The target is large ribosomal subunit protein uL1, from Archaea.

Target sequence: MELKELIKMVKEAKEKAKRRNFKQALELILTFNDLGLKKESLNINEVVKLPNPLSKSSKICVIADGDLNIRAQKAKADLVLNSIDLERLATRKREARKLSKEYDFFLAEATLMPKIGKILGPFLGPKGKMPSPLTSSSPLENIIQNLKGSIRVRTRGQYSIACKIGEEDLEDNKIAENALAVISVLEKKLPYGKKNIKNLIIKETMGRPIKVKVEV

Starting minibinder: MSEYEKEMEEILKPQREQAERGEFTSEDFDAFEDFMMLMMFEKGYSPSQRREVRDYIRRTKREVQ

Modelled complex:
Amino acid sequence: MELKELIKMVKEAKEKAKRRNFKQALELILTFNDLGLKKESLNINEVVKLPNPLSKSSKICVIADGDLNIRAQKAKADLVLNSIDLERLATRKREARKLSKEYDFFLAEATLMPKIGKILGPFLGPKGKMPSPLTSSSPLENIIQNLKGSIRVRTRGQYSIACKIGEEDLEDNKIAENALAVISVLEKKLPYGKKNIKNLIIKETMGRPIKVKVEV
Amino acid sequence: MSEYEKEMEEILKPQREQAERGEFTSEDFDAFEDFMMLMMFEKGYSPSQRREVRDYIRRTKREVQ
Repeated sequence: MELKELIKMVKEAKEKAKRRNFKQALELILTFNDLGLKKESLNINEVVKLPNPLSKSSKICVIADGDLNIRAQKAKADLVLNSIDLERLATRKREARKLSKEYDFFLAEATLMPKIGKILGPFLGPKGKMPSPLTSSSPLENIIQNLKGSIRVRTRGQYSIACKIGEEDLEDNKIAENALAVISVLEKKLPYGKKNIKNLIIKETMGRPIKVKVEV
Repeated sequence: MSEYEKEMEEILKPQREQAERGEFTSEDFDAFEDFMMLMMFEKGYSPSQRREVRDYIRRTKREVQ
């Protein structure tokens, strides 16, 4: 799928959307065939850095003690929790659930992962937000910076993904670049790459879908 | 040595040190394993990749007992 074709699809999606009093999001939807796949093996949960970040950056929570905690604060993580904060959440399930909804990406010091699994796992696991491990050698500053401009691309039902690639006021070419970035990452993760992609759909939240069958 | 073995050695180094001091129990290793398996499953790692990491964690657990 070429950038020029994606730009055309974005333009059509915007033209065919109903006008609203609020800014609508543009979504990319991909459906997949089962070539070389089993249901168990199609488990997409990828982080994609967008070349043209969305208006609202992703929110990042880091759970760590000591040096990693300080580094995460200096790297401007949106929330930094230590082990004491984590233990407090064990008896405050409403706060834990709110945390799981509010933050997009979680990072955790590896030694705290057993406690995080027990305390936050019931809220993070179902959302696919289980924290990635951090060590003293992790390039934490770069990880946090990249995540702020990234989106999570995750399977939606069976054999499909849906993700936000822009808003109405982002230029068509920039939205198309974001779409291409997502498509490129997924092609590398699928067993047969581009051949696994069945349909490509771009739509506004309340708009008609613009659909193209991807040919092998 | 596989790329996963080098990464897992670095990740598990603090847990080995804690285990030597009695601060990281057999149950903690089991919980860490469960966490890693769920996280890797969420991220789309293959069954063989997940087994490799699981076996490394279990080996580390045996070595520190």

Every structure and every effect on binding described here was computed, and none was measured in an experiment.

## Variant 1: Pro14Thr

Pro14Thr changed the first helix of the starting binder, which had no reliable placement on the target and thus no contacts to assign. The variant was predicted to bind about as strongly. It too lacked a clear placement, and the starting design remained the running best.

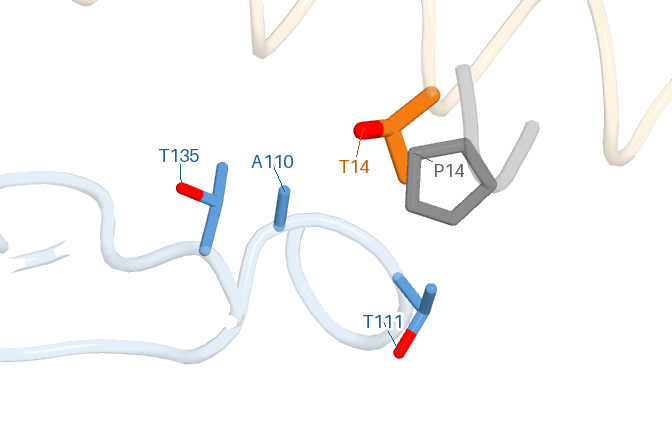
Pro14Thr, with the old side chain in gray, the new one in orange, and target Ala110, Thr111 and Thr135 in blue. These views use one predicted model apiece and draw its polar contacts as dashes; the description keeps to bonds found in a majority of the models.

## Variant 2: Glu10Tyr/Phe41His/Glu42Tyr

These changes replaced one residue in the binder's first helix and two in its second, none with a known partner. The predicted binding outlook was negative. No convincing complex emerged to explain the decline, and all three were dropped.

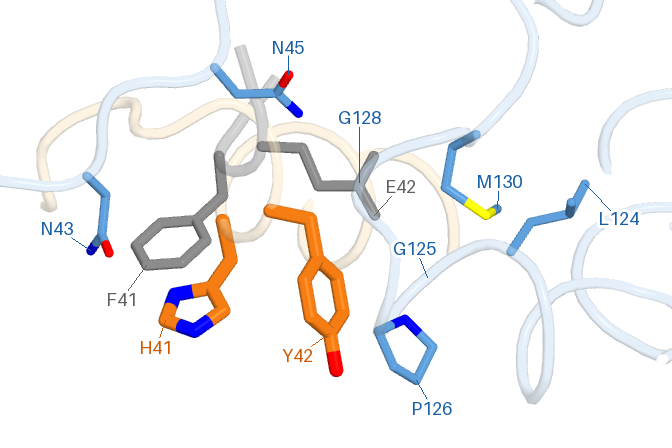
Phe41His and Glu42Tyr, with target residues including Asn45, Gly125, Gly128 and Met130.

## Variant 3: Glu10Pro/Ala31Lys/Met39Phe

This variant put a proline in the first helix and a lysine and a phenylalanine in the second, again at positions without established contacts. With these changes, predicted binding was better, and the variant became the running best.

The binder now had a defined position. Its Phe39 lay against target Met113, Met130 and Pro133, its Lys31 rested on target Lys118, and its Pro10 grazed target Ala110 and Thr111. An aromatic ring plausibly suited that nonpolar patch of methionines and proline, although the gain could not be assigned to any one change.

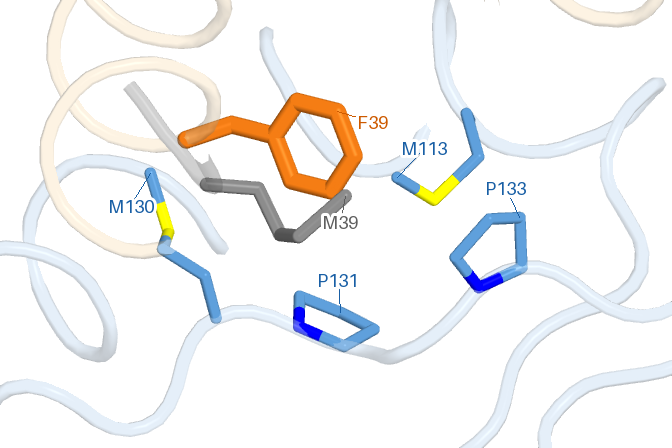
Met39Phe, with target Met113, Met130, Pro131 and Pro133.

## Variant 4: Lys31Glu/Phe39Trp/Lys43Asn

In the binder's second helix, Lys31 had touched target Lys118, Phe39 had covered the methionine patch, and Lys43 had hydrogen-bonded to target Ser132. In terms of modelled binding, replacing all three was a large step backward from the running best. The binder no longer docked reliably. Tryptophan may have been too bulky, but the charge reversal or the removal of the hydrogen-bonding lysine could also have been responsible.

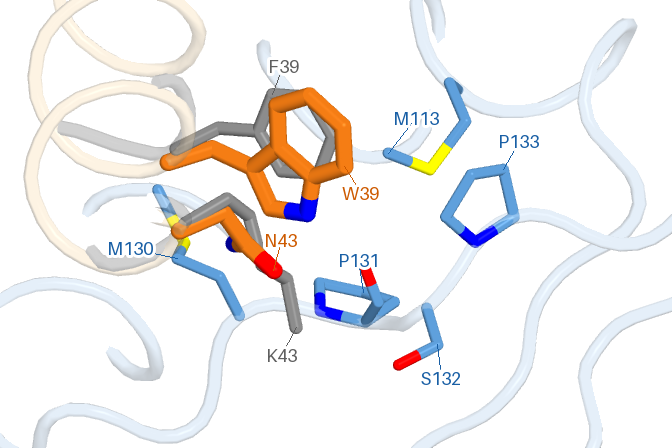
Phe39Trp and Lys43Asn overlaid on the earlier complex, with target residues including Met113, Met130, Ser132 and Pro133.

## Variant 5: Gln18Glu

Gln18, in the binder's first helix, had made only glancing contact with target Thr111 and Pro114. By prediction, Gln18Glu left the binder holding the target about as tightly. Glu18 formed a salt bridge with target Lys118, while binder Asp28 lost its own bridge to that lysine. One ion pair had apparently been traded for another, and the change was not kept.

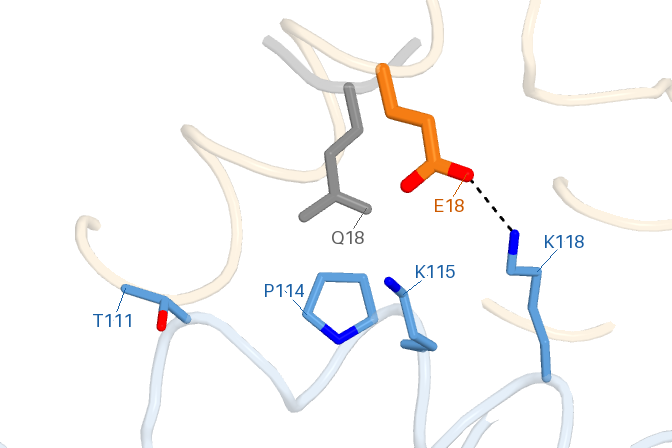
Gln18Glu, with target Thr111, Pro114, Lys115 and Lys118.

## Variant 6: Lys31Ser

Lys31Ser shortened the second-helix side chain that had lain against target Lys118. The variant was predicted to bind less strongly and was set aside. Its placement became uncertain. Although two lysines carry like charges, their long hydrocarbon stems can pack together, and serine probably could not reach far enough. Its lower helix propensity may also have mattered.

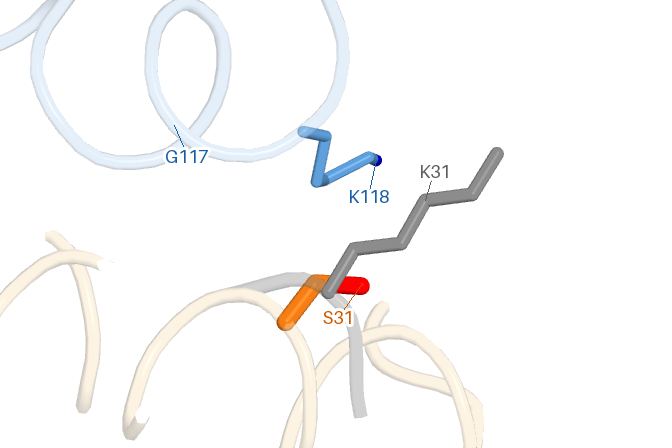
Lys31Ser, with target Gly117 and Lys118.

## Variant 7: Pro14His

Pro14, in the first helix of the running best, had rested on target Thr111. For Pro14His, the computed binding outlook was positive, and the change was carried forward.

His14 kept that contact and added a hydrogen bond to the backbone of target Thr111, which a proline side chain cannot make. Binder Glu7 and Pro10 settled against target Pro133 and Ala110, respectively, and binder Glu23 gained a backbone hydrogen bond with target Lys118. Binder Glu42 lost its bond to the backbone of target Met130. The new polar contacts and closer seating of the first helix probably outweighed that loss. Threonine had not helped here, but it had been tried in a binder with no settled position.

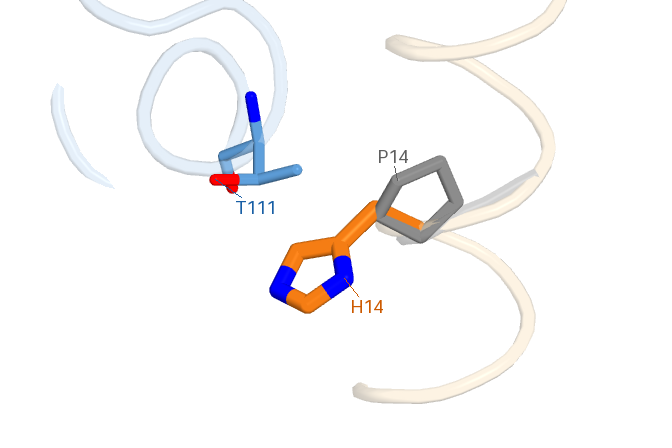
Pro14His, with target Thr111.

## Variant 8: Phe35Leu

Phe35, in the binder's second helix, had nestled among target Met113, Ile116, Gly117, Gly121, Met130 and Pro131. Under Phe35Leu, predicted binding was far worse, and the phenylalanine stayed. The variant had no dependable binding mode. Glycines leave the surface of a helix open to a broad, flat ring, and leucine, though hydrophobic, probably could not cover the same area.

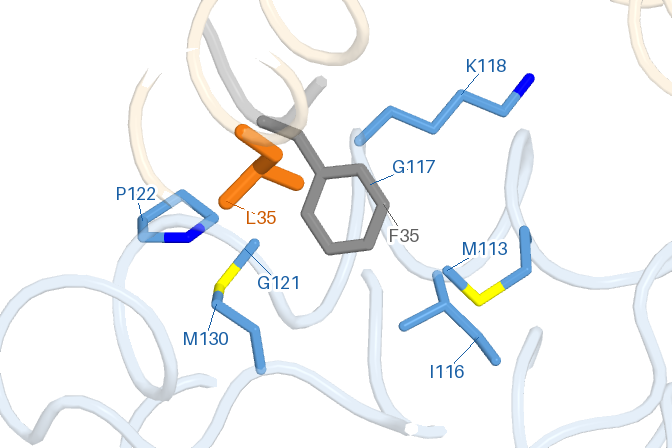
Phe35Leu overlaid on the earlier complex, with target residues including Met113, Ile116, Gly117, Gly121 and Met130.

## Variant 9: Glu23Lys/Phe35Met/Phe39Tyr

Glu23, in the binder's loop, had made a backbone hydrogen bond with target Lys118, while Phe35 and Phe39 had shared target Met113 and Met130. In terms of predicted binding, the three changes were a major setback relative to the running best. The complex became ill-defined. Putting a flexible chain in place of one ring and a hydroxyl on the other may have spoiled the nonpolar packing, but those effects could not be separated from the charge reversal.

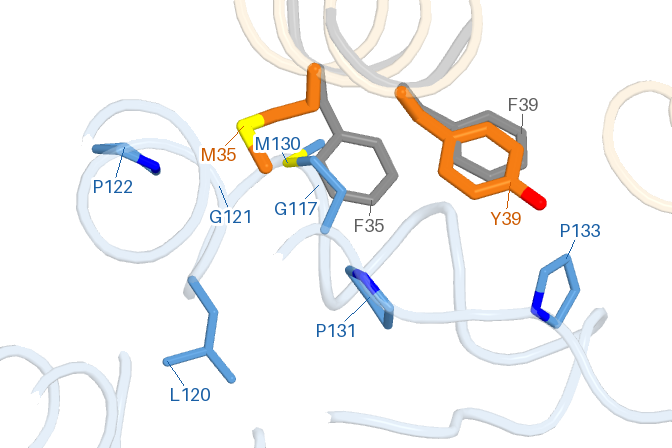
Phe35Met and Phe39Tyr overlaid on the earlier complex, with target residues including Gly117, Gly121, Met130 and Pro133.

## Variant 10: Glu42Gln

Glu42, in the binder's second helix, had leaned on target Gly128 and Met130. Glu42Gln was expected to leave the binder attached less tightly, and was not kept. Gln42 only brushed those residues and target Asn45. Since the two side chains are nearly the same size, charge or hydrogen bonding may have helped position the glutamate, though it had no salt bridge that would explain the difference.

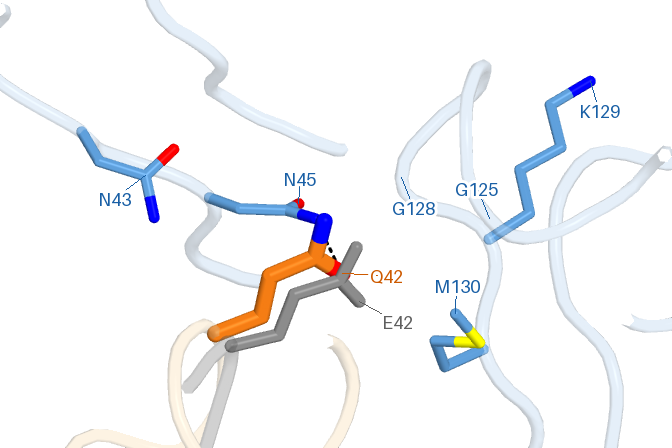
Glu42Gln, with target residues including Asn45, Gly128, Lys129 and Met130.

## Variant 11: Phe39Ala

Phe39Ala removed the second-helix ring that had contacted target Met113, Met130 and Pro133. The variant was predicted to bind far less strongly and was discarded. It could not be placed with confidence, presumably because a methyl group left the patch uncovered. Made alone, this change showed how much the modelled interface depended on binder Phe39.

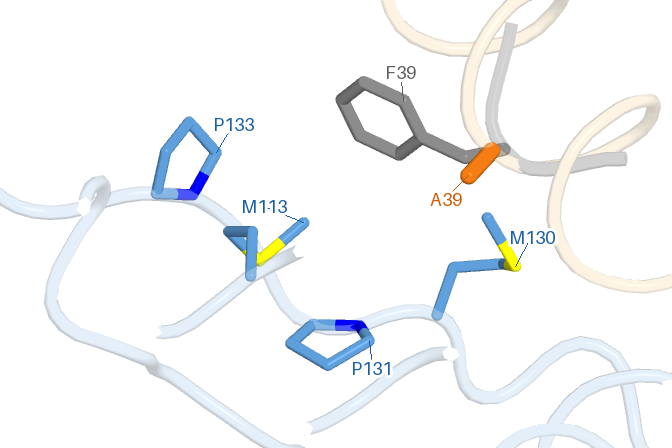
Phe39Ala, with target Met113, Met130, Pro131 and Pro133.

## Variant 12: Phe24Trp/Phe35Leu/Glu42Asn

The binder's loop residue Phe24 had touched target Pro114 and Lys118, its Phe35 the surface around target Gly117, and its Glu42 target Gly128 and Met130. The modelled binding outlook was strongly negative, so the running best stood. No trustworthy arrangement remained. Phe35Leu had been very damaging alone and could have accounted for this, leaving the other two changes unjudged.

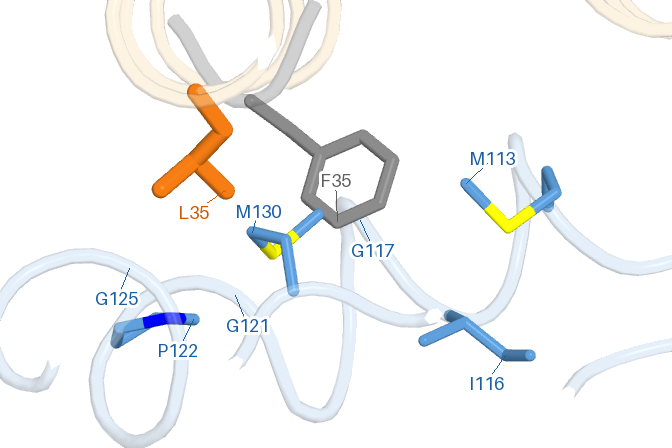
Phe35Leu, with target residues including Met113, Gly117, Gly121 and Met130.

## Variant 13: Leu38His

Leu38, in the binder's second helix, had sat against target Gly125 and Met130. Under Leu38His, computed binding was essentially unaffected. His38 touched the same residues, and binder Glu42 regained its hydrogen bond to the backbone of target Met130. The position seemed to tolerate a more polar side chain of similar bulk, but with no clear gain the leucine was retained.

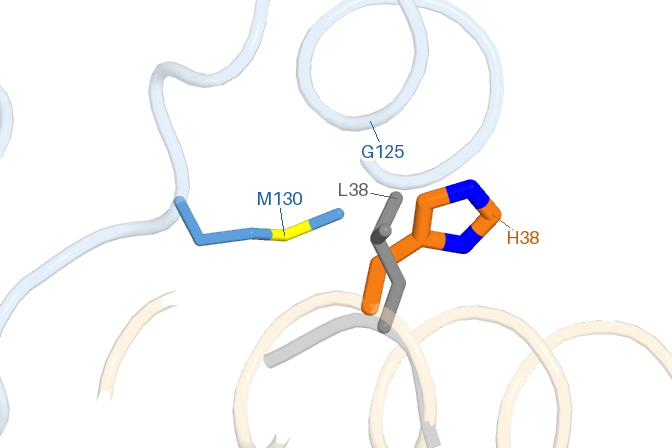
Leu38His, with target Gly125 and Met130.

## Variant 14: Phe35Ile

Phe35Ile put a beta-branched side chain in place of the binder's ring over target Gly117, Gly121 and the nearby methionines. For predicted binding, it was a long step back from the running best. As with leucine, the binder lost its defined position, suggesting that this site needed the size and flatness of the ring as well as its hydrophobicity.

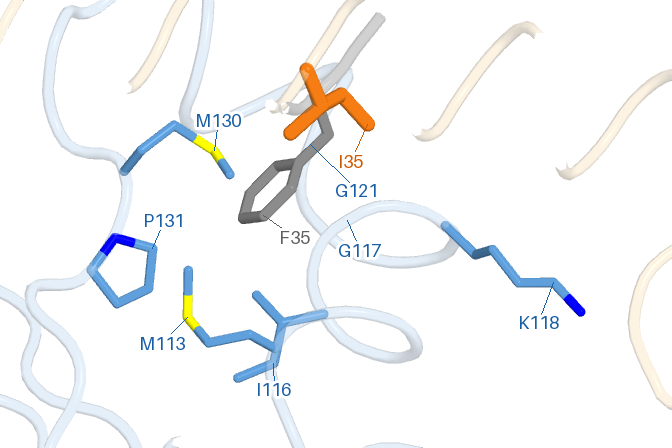
Phe35Ile, with target residues including Met113, Ile116, Gly117, Gly121 and Met130.

## Variant 15: Gln15Phe

Gln15, in the binder's first helix, had lain against target Pro114. In the prediction, Gln15Phe left the binder gripping the target much more tightly, and the change was kept.

Phe15 met the same proline, while binder Glu42 lost contact with target Gly128. The contacts alone did not explain so large a gain. Aromatic rings pack well against proline, so phenylalanine probably made better use of the same partner than a polar amide had.

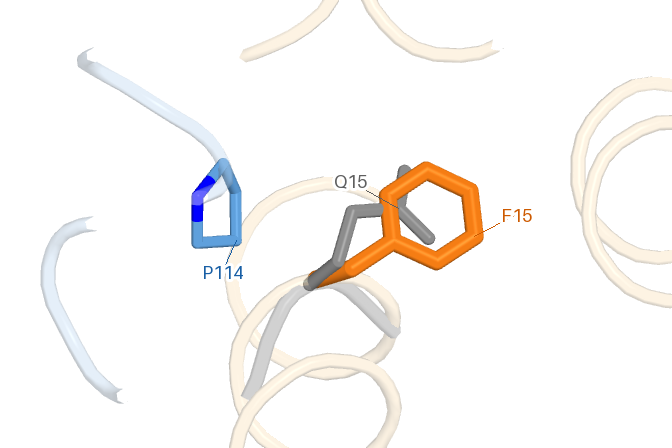
Gln15Phe, with target Pro114.

## The final design and what the target wants

Variant 15 was the overall best, carrying Glu10Pro/Pro14His/Gln15Phe/Ala31Lys/Met39Phe. It had a confidently modelled interface and was predicted to bind far better than the start.

Final sequence: MSEYEKEMEPILKHFREQAERGEFTSEDFDKFEDFMMLFMFEKGYSPSQRREVRDYIRRTKREVQ

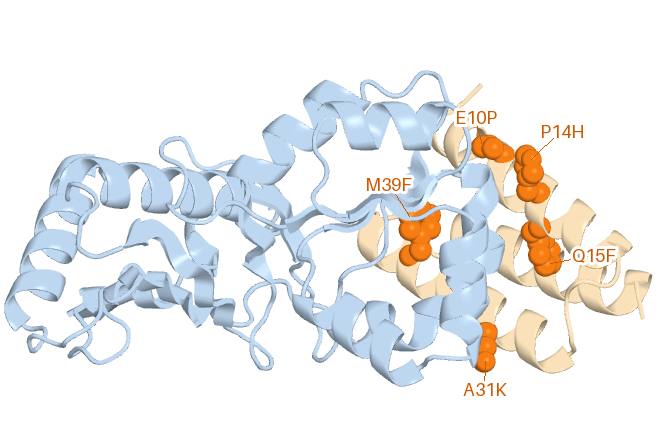
The whole final complex, with the target in pale blue, the binder in pale orange, and side chains that differ from the start as orange spheres.

The predictions favored phenylalanine at three binder positions: 35 over target Gly117, Gly121 and their nonpolar neighbors, 39 against target Met113 and Pro133, and 15 on target Pro114. Around this core they preferred histidine to proline at binder position 14, beside target Thr111, and glutamate to glutamine at 42, beside target Met130. They also favored the long Lys31 over serine at target Lys118, where binder Glu23, Phe24 and Asp28 added a backbone hydrogen bond, packing and a salt bridge, respectively.

Above all, the predictions argued against replacing the binder's Phe35 or Phe39 with smaller aliphatic side chains. Tryptophan and tyrosine at 39 also fared poorly, though only in combination with other changes. Histidine at 38 and another acid near target Lys118 were tolerated but brought no clear predicted benefit.